# Reading a Charged and Greasy Helical Face: an Antibody Fv Against a DUF982 Domain

The target is a DUF982 domain-containing protein from Phyllobacterium, and the binder is an antibody Fv made of VH and VL. The site is awkward because it mixes two kinds of surface. Nonpolar side chains that favor greasy partners sit among acidic and basic ones that favor polar or oppositely charged partners. Each binder side chain therefore has to suit its immediate neighbors, not the site as a whole.

Every structure and every outcome below is computed by a prediction model; none has been tested in the laboratory, and whether any of these designs really binds is unknown.

Target sequence: MRDLPFPYVTIETEQLGGTRNISSVEEAADFLEMYWPIKKGEKFVEAKQACIEALEGKIMCTAARSAFIEAAKEADIYVAEKRL

Starting binder sequence: VH: QVQLVQSGAEVKKPGASVKVSCKASGYTSILYRIHWVRQAPGQGLEWMGTILPLRGVTNYAQKFQGRVSMTRDTSTSTVYMELSSLRYEDTAVYYCARQDTLIYDGGKLILVEAIAYWGQGTLVTVSS VL: QSVLTQPASVSGSPGQSITISCTGTSSDVGLIDYVSWYQQHPGKAPKLMIYEVSKRASGVSSRFSGSKSGNTASLTISGLQAEDEADYYCFSILSPSRYVFGGGTKLTVL

The two are predicted to dock like this:
Amino acid sequence: MRDLPFPYVTIETEQLGGTRNISSVEEAADFLEMYWPIKKGEKFVEAKQACIEALEGKIMCTAARSAFIEAAKEADIYVAEKRL
Amino acid sequence: QVQLVQSGAEVKKPGASVKVSCKASGYTSILYRIHWVRQAPGQGLEWMGTILPLRGVTNYAQKFQGRVSMTRDTSTSTVYMELSSLRYEDTAVYYCARQDTLIYDGGKLILVEAIAYWGQGTLVTVSS
Amino acid sequence: QSVLTQPASVSGSPGQSITISCTGTSSDVGLIDYVSWYQQHPGKAPKLMIYEVSKRASGVSSRFSGSKSGNTASLTISGLQAEDEADYYCFSILSPSRYVFGGGTKLTVL
């Protein structure tokens, strides 16, 4: 399966130390599933669904990126993003 | 329908390794986390670790760090759990189990942090 | 180090209601909010009964219900029947990527 790349999003992470750039739907999906600090909230749920739909080819990877950014802001781990 | 089918029972000597397979069907296997859970005779359930097959990311219970390895083969929709340096107390039934992710409930999308689908279990016996 | 504590056994007569508890430590942030309950008959894989504290899994009788108060989640079985005799486990999140089962509770139906 090919990666679904997008312009990076920088988040804070305690599990991985410091900050991390997320630049694909697959990386976002891994992070939401395995490393997310608090597994609740409306934007978290929407981001998980958006990543699944993007991996299934139902939405664009940039839509999953936007949902991931909103989830990161909800969880207070958002740092920065590369401009589109 | 979702199914998880595990490899057959094994008998091993102390110090050996065992590798149990778990073949998924009825869903897109790379999108769902698989847990490995064991149960010694007459004992409770013990979580060993988890793998997300998408990129093969794993997390292991501290007790098993250094002895357990979870891997996948996406072409066959199969995950594996390998336990090395076996001891008598590793005698147990080993289960693979799928974590559900999201469901619709009352028109709302709801997070599920639960394990709805279990393999049939694989008995591993460690004896000399 | 957080653990989920369950009573080792509970018993009841047919038709009665019984409750099985699952208690986390006072420092268990989020632990009780994600509790699920599993039923296990001898020789069988566990079966999901309740998830997210109080939601019944598909096909599970309305006799099974879940709740929480403080750091304790509870599974209640009303109208107790012989087939409810089994082991029951609570399960929840310790941290974003780590999970734990309670020690299990053997339910005996007299």

Numbering runs sequentially along each chain as shown and does not follow an antibody scheme.

On the target, the acidic residues E26, E27, D30 and E33 lie on helices near M34 and Y35. K39 and K40 sit in a loop, K48 and Q49 lie on a helix, and F44, V45, I52 and L55 supply nonpolar surface. In the starting model, the H1 and H2 loops of VH cover the acidic stretch and the I52/L55 patch, H3 reaches F44, V45, K48 and Q49, and VL sits near K39.

## VH position 33, facing the target's E33

The first candidate carries one mutation in H1, R to L at position 33. The arginine forms a salt bridge with the target's E33, hydrogen-bonds to that residue's backbone, and packs against E33 and M34. It also sits close to K39, which has the same charge.

Carrying R to L at position 33, the binder is, in relation to the running best, improved in predicted binding. The mutation is carried forward. The new leucine makes only light contact with E33 and M34, while VH T101 gains hydrogen bonds to E33 and K48. One possible reason is that leucine has no charge to place near K39, though the contacts alone would not have foretold a gain after losing a salt bridge.

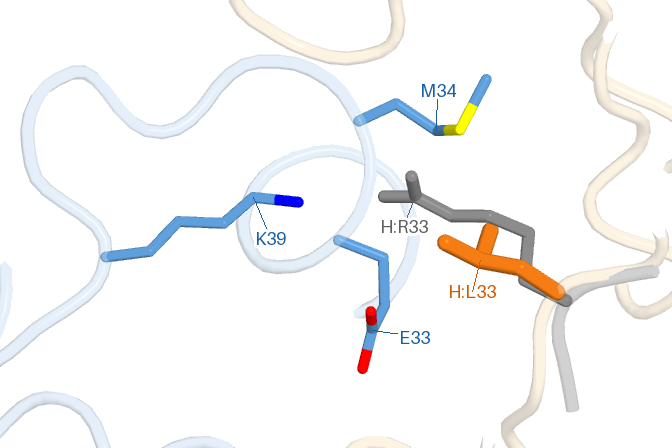
VH R to L at position 33, with the old side chain in gray, the new one in orange, and target residues E33, M34 and K39 in blue. In every panel, a dashed line is a polar contact in that particular model; some don't hold up in repeat predictions, and the text doesn't count them.

## VH position 31 and the I52/L55 patch

The next candidate combines three VH mutations: L to I at position 31 in H1, N to S at position 59 in H2, and E to M at position 113 in H3. L31 packs on the target's A29, E33 and I52. N59 only grazes M34, and E113 only grazes K39.

Now, when it comes to these three mutations together, predicted binding to the target gets better, and all three are carried forward. I31 packs on I52 and L55, S59 still just grazes M34, and M113 packs on K39. Elsewhere, VL P96 gains packing on W36, while VL S97 loses a hydrogen bond to the backbone of M34. The gain belongs to the set, since nothing here separates its members.

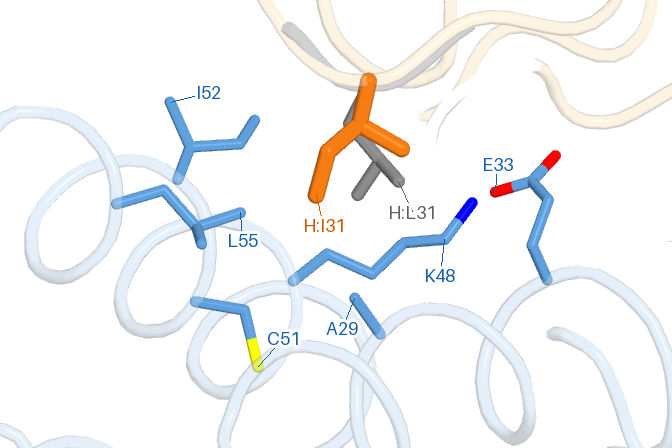
VH L to I at position 31, shown with target residues A29, E33, K48, C51, I52 and L55.

Another triple candidate changes I to H at VH position 31, R to V at VH position 55, and S to Q at VL position 97. I31 packs on I52 and L55. R55 forms salt bridges with D3 and D30 and packs on E26 and D30, while S97 packs on M34.

The predicted affinity of this triple variant, set against the running best, comes out far behind, so none of it is kept. The model no longer places the binder convincingly on the target, which leaves no reliable new contacts to interpret. Blame cannot be divided among the three.

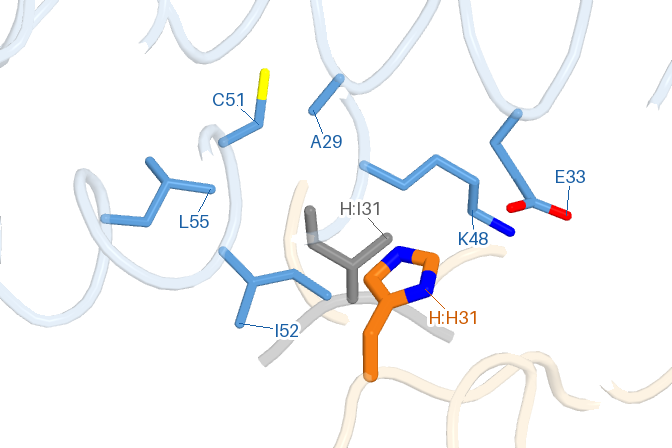
VH I to H at position 31, shown with target residues A29, E33, K48, C51, I52 and L55.

A single mutation follows at the same place, I to T at VH position 31, again replacing the side chain that packs on I52 and L55.

Carrying I to T at position 31, the binder is, in relation to the running best, severely impaired in predicted binding, and the mutation is dropped. T31 keeps only a light touch on I52 and L55. Threonine is smaller and more polar than isoleucine, so it probably offers this nonpolar patch too little greasy surface.

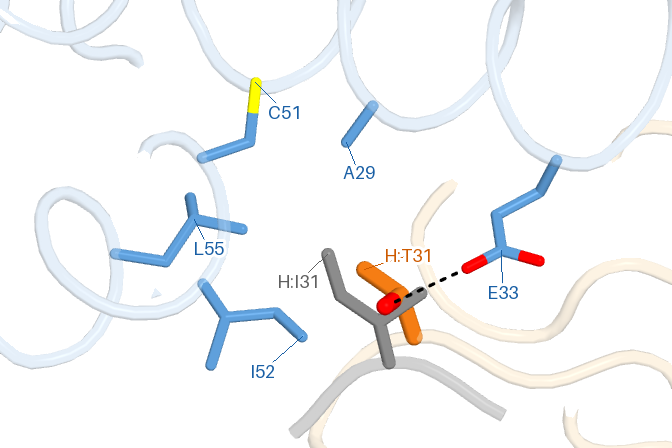
VH I to T at position 31, shown with target residues A29, E33, C51, I52 and L55.

## The H3 and L3 loops around K39

This candidate changes Q to Y at VH position 99, M to E at VH position 113, and P to G at VL position 96. Q99 has no steady target contact, and M113 packs on K39. P96 packs on Q15, Y35 and W36, and its backbone hydrogen-bonds to K39.

Now, when it comes to this trio, predicted binding to the target gets far worse, and the running best stands. Y99 grazes E33, E113 makes light contact with K39, F44 and K48, and G96 has no steady contact at all. VH I30 also loses its packing on L55, and VH L111 loses K48. Glycine has no side chain to replace proline's packing, which may contribute, but the trio cannot be untangled here.

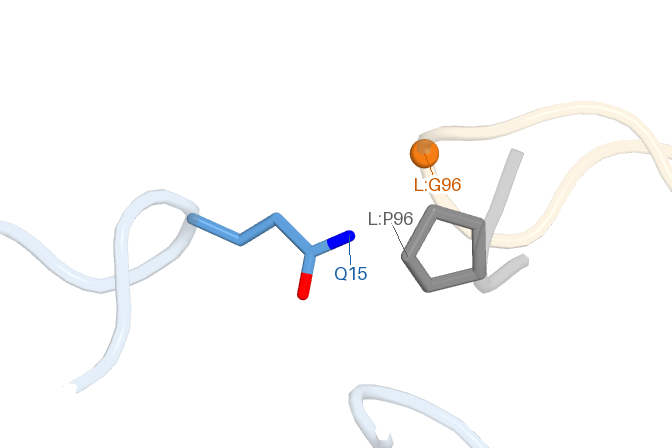
VL P to G at position 96, with the old binder laid onto the new pose and target residue Q15 drawn.

## VH position 54, between E26 and L55

In H2, a single mutation takes L to N at VH position 54. The leucine packs on the target's E26 and L55.

The predicted affinity of the L to N variant, set against the running best, comes out far behind, and leucine stays. N54 makes only light contact with M1, E26 and D30, and the packing on L55 is gone. Asparagine is polar, so it is likely a poor partner for L55.

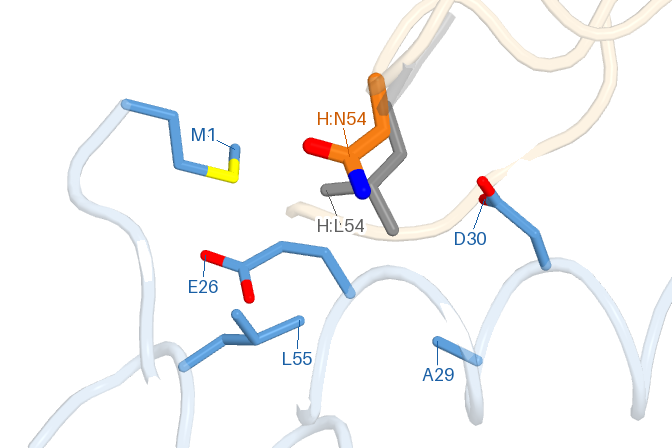
VH L to N at position 54, shown with target residues M1, E26, A29, D30 and L55.

The same leucine is then changed from L to T at position 54, with the same E26 and L55 packing at stake.

Carrying L to T at position 54, the binder is, in relation to the running best, greatly impaired in predicted binding, so this mutation is dropped too. T54 has no steady target contact. VH V57 picks up Y35 and VH T101 picks up E33, but these gains do not appear to compensate. Threonine's smaller, more polar side chain is the likely problem.

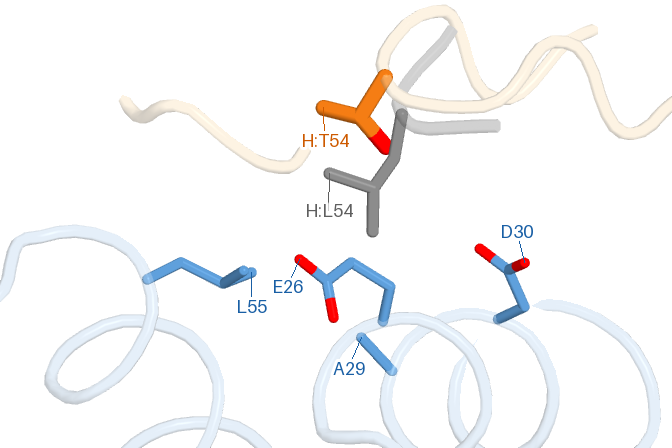
VH L to T at position 54, shown with target residues E26, A29, D30 and L55.

## VL position 97, beside M34 and Y35

On the light chain, the next candidate carries S to R at VL position 97 in L3. The serine packs on the target's M34.

Now, when it comes to S to R at position 97, predicted binding to the target stays about where it was, and serine is retained. R97 packs on both M34 and Y35, and VH V57 also gains contact with Y35. The contacts do not explain why this added packing brings no predicted benefit.

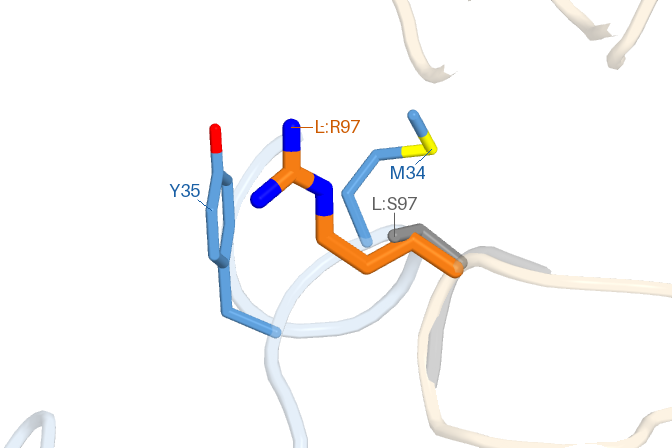
VL S to R at position 97, shown with target residues M34 and Y35.

## The middle of the site: VH positions 57 and 33

In H2, V becomes Y at VH position 57. The valine packs on the target's D30 and M34.

The predicted affinity of the V to Y variant, set against the running best, comes out behind, and valine stays for now. Y57 packs on the same two residues. Around it, VH T101 loses its hydrogen bond to K48, VH L111 loses K48 and VL P96 loses W36, while VH L102 gains V45. The much larger aromatic ring may disturb its neighbors without adding contacts of its own.

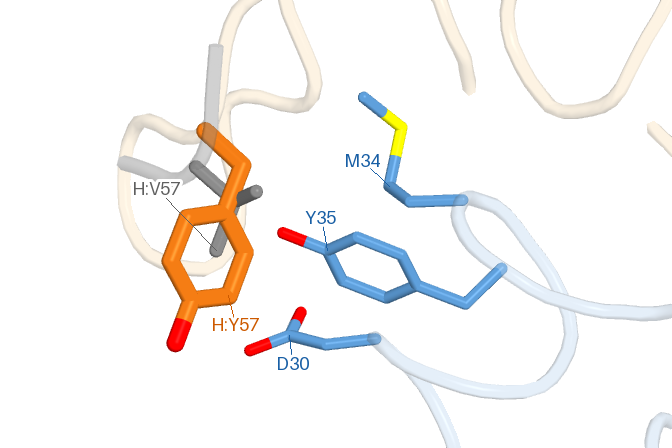
VH V to Y at position 57, shown with target residues D30, M34 and Y35.

Attention returns to H1 with L to S at VH position 33. This leucine, carried forward earlier, lightly touches the target's E33 and M34.

Carrying L to S at position 33, the binder is, in relation to the running best, impaired in predicted binding, and leucine stays. S33 hydrogen-bonds to E33, yet VH L54 loses its packing on L55. VH I31, R55 and V57 gain C51, E27 and Y35 respectively. Serine gives up leucine's nonpolar bulk, and one hydrogen bond may not repay that.

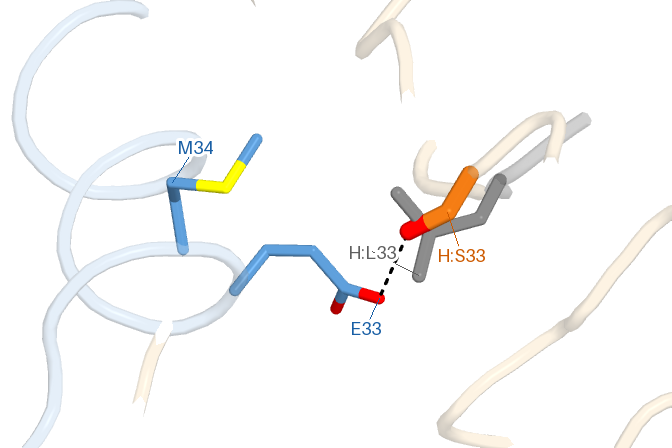
VH L to S at position 33, shown with target residues E33 and M34.

Position 57 comes up again with V to T, replacing the same valine that packs on D30 and M34.

Now, when it comes to V to T at position 57, predicted binding to the target gets better, and threonine is carried forward. T57 hydrogen-bonds to D30 and packs on D30, M34 and Y35. VH R55 loses its salt bridge with D30 but gains packing on E27. Threonine is close to valine in size and adds a hydroxyl, which probably suits a spot shared by an acid and nonpolar surface.

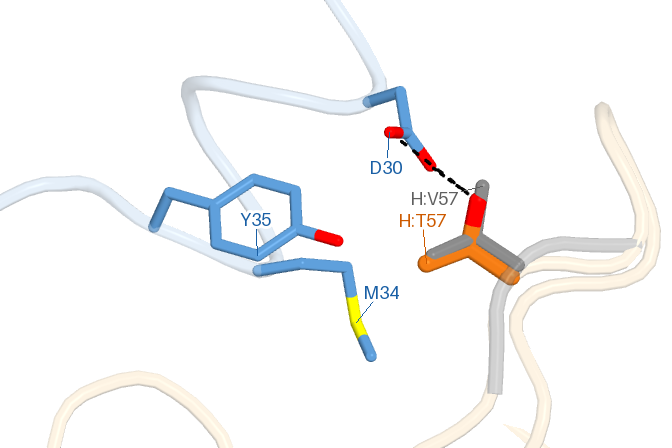
VH V to T at position 57, shown with target residues D30, M34 and Y35.

## The rim: VL position 97 and VH position 113

VL position 97 now changes from S to M. As before, the serine packs on M34.

The predicted affinity of the S to M variant, set against the running best, comes out behind, and serine stays. M97 packs on Y35 instead of M34, and the hydrogen bond from the backbone of VL P96 to K39 disappears. The loss of that neighboring bond may matter more than the new packing.

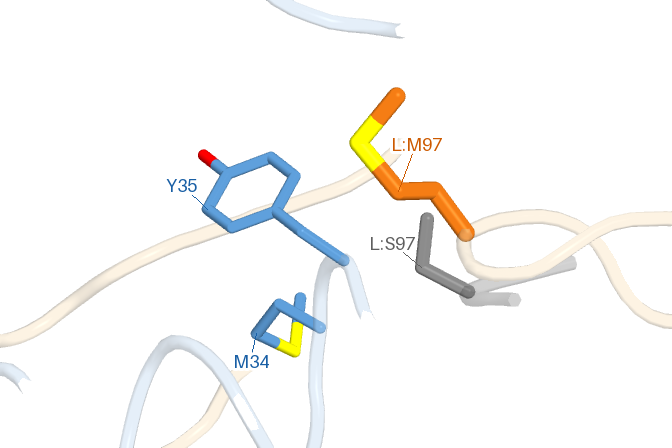
VL S to M at position 97, shown with target residues M34 and Y35.

In H3, M goes to E at VH position 113, this time alone. The methionine packs on K39.

Carrying M to E at position 113, the binder is, in relation to the running best, roughly unchanged in predicted binding, so methionine is retained. E113 forms salt bridges with K39 and K48 but lies near the like-charged E33. VL S97 gains a hydrogen bond to the backbone of M34, while T57 loses Y35, L111 loses K48, and the P96 backbone loses its bond to K39. These gains and losses plausibly offset one another.

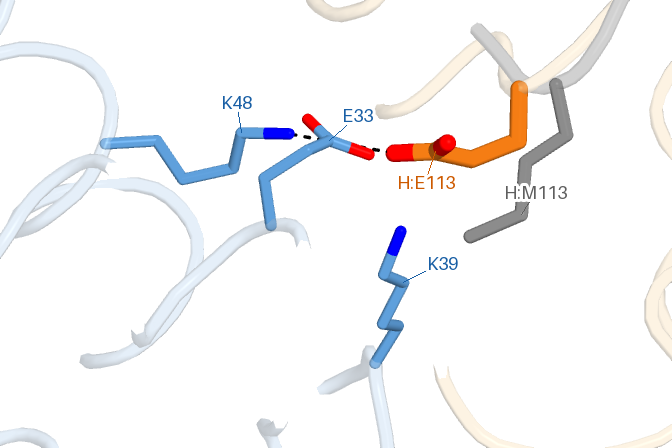
VH M to E at position 113, shown with target residues E33, K39 and K48.

## H1 and H3 residues at and beyond the contact edge

One candidate changes three VH residues: T to N at position 28, D to M at position 100, and V to A at position 112. None of the originals has a steady target contact.

Now, when it comes to this set, predicted binding to the target stays about where it was, and the running best is kept. N28 grazes E56, and the other two still make no steady contact, which fits the small effect.

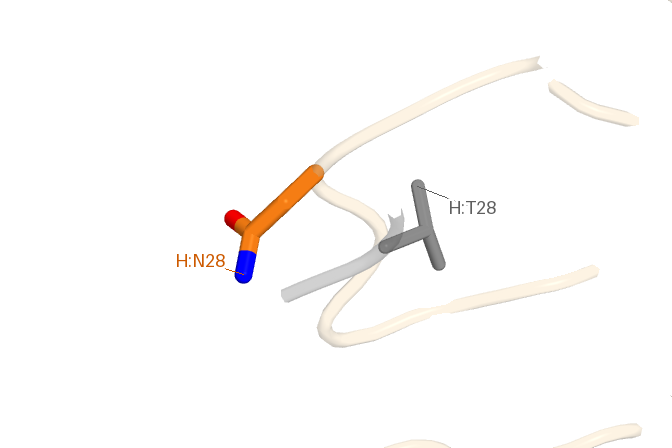
VH T to N at position 28, with the old binder laid onto the new pose and no target residue close enough to be drawn.

Last comes T to M at VH position 101 in H3. The threonine hydrogen-bonds to K48 and packs on it.

The predicted affinity of the T to M variant, set against the running best, comes out behind, and threonine stays. M101 packs on E33 and K48, and VH I31 gains C51, but the hydrogen bond to K48 is lost. Methionine lacks threonine's hydroxyl, a likely drawback beside a charged lysine.

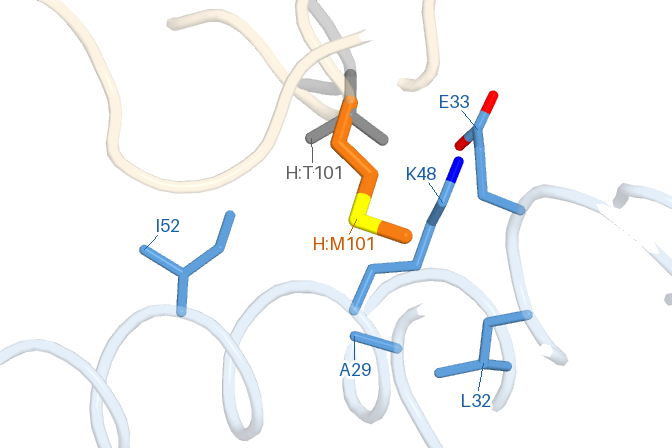
VH T to M at position 101, shown with target residues A29, L32, E33, K48 and I52.

## The overall best design

The best design is the one that gained T57. Relative to the start, it carries I31, L33, T57, S59 and M113 in VH, with VL unchanged. Its predicted binding is far better than that of the starting design.

Final binder sequence: VH: QVQLVQSGAEVKKPGASVKVSCKASGYTSIIYLIHWVRQAPGQGLEWMGTILPLRGTTSYAQKFQGRVSMTRDTSTSTVYMELSSLRYEDTAVYYCARQDTLIYDGGKLILVMAIAYWGQGTLVTVSS VL: QSVLTQPASVSGSPGQSITISCTGTSSDVGLIDYVSWYQQHPGKAPKLMIYEVSKRASGVSSRFSGSKSGNTASLTISGLQAEDEADYYCFSILSPSRYVFGGGTKLTVL

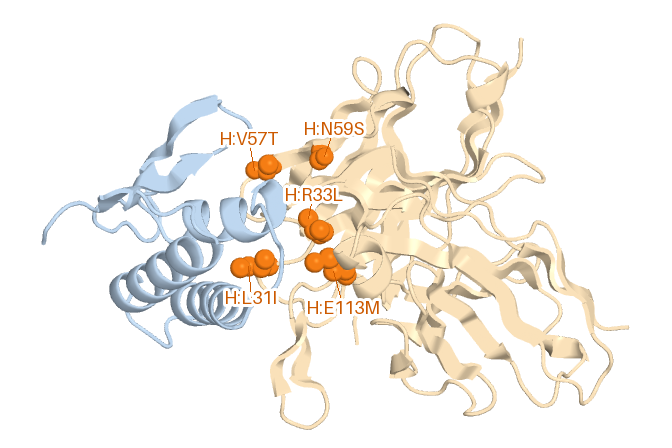
The whole final complex, with the target in pale blue, the binder in pale orange, and the side chains that differ from the start as orange spheres.

## What this target wants from a binder

The predictions favor nonpolar side chains in VH where the target is greasy. Position 54 wants leucine against E26 and L55, since asparagine and threonine both cost heavily. Position 31 wants isoleucine against I52; threonine there is very costly, while histidine was tried only alongside other changes. Isoleucine's advantage over the original leucine is likewise unproven. At position 33, leucine is favored over both arginine and serine, even though each of those makes a polar contact with E33.

Small polar side chains are favored where they can both pack and hydrogen-bond. Threonine at position 57 meets D30 and is preferred to valine and to the bulkier tyrosine. Threonine at position 101 meets K48 and is preferred to methionine.

Around K39, VH position 113 accepts methionine or glutamate about equally. VL position 97 is best left as serine: arginine brings no gain and methionine costs. VL P96 merits caution, because its change to glycine was costly only in combination. VH L52, L102, L109 and L111 also line the final interface but were never varied, so their importance is inferred from contacts alone.

The things to avoid are polar replacements at VH 31 and 54, and trusting a new salt bridge, hydrogen bond or larger side chain to help by itself. What counts in these predictions is whether the neighboring contacts survive the change.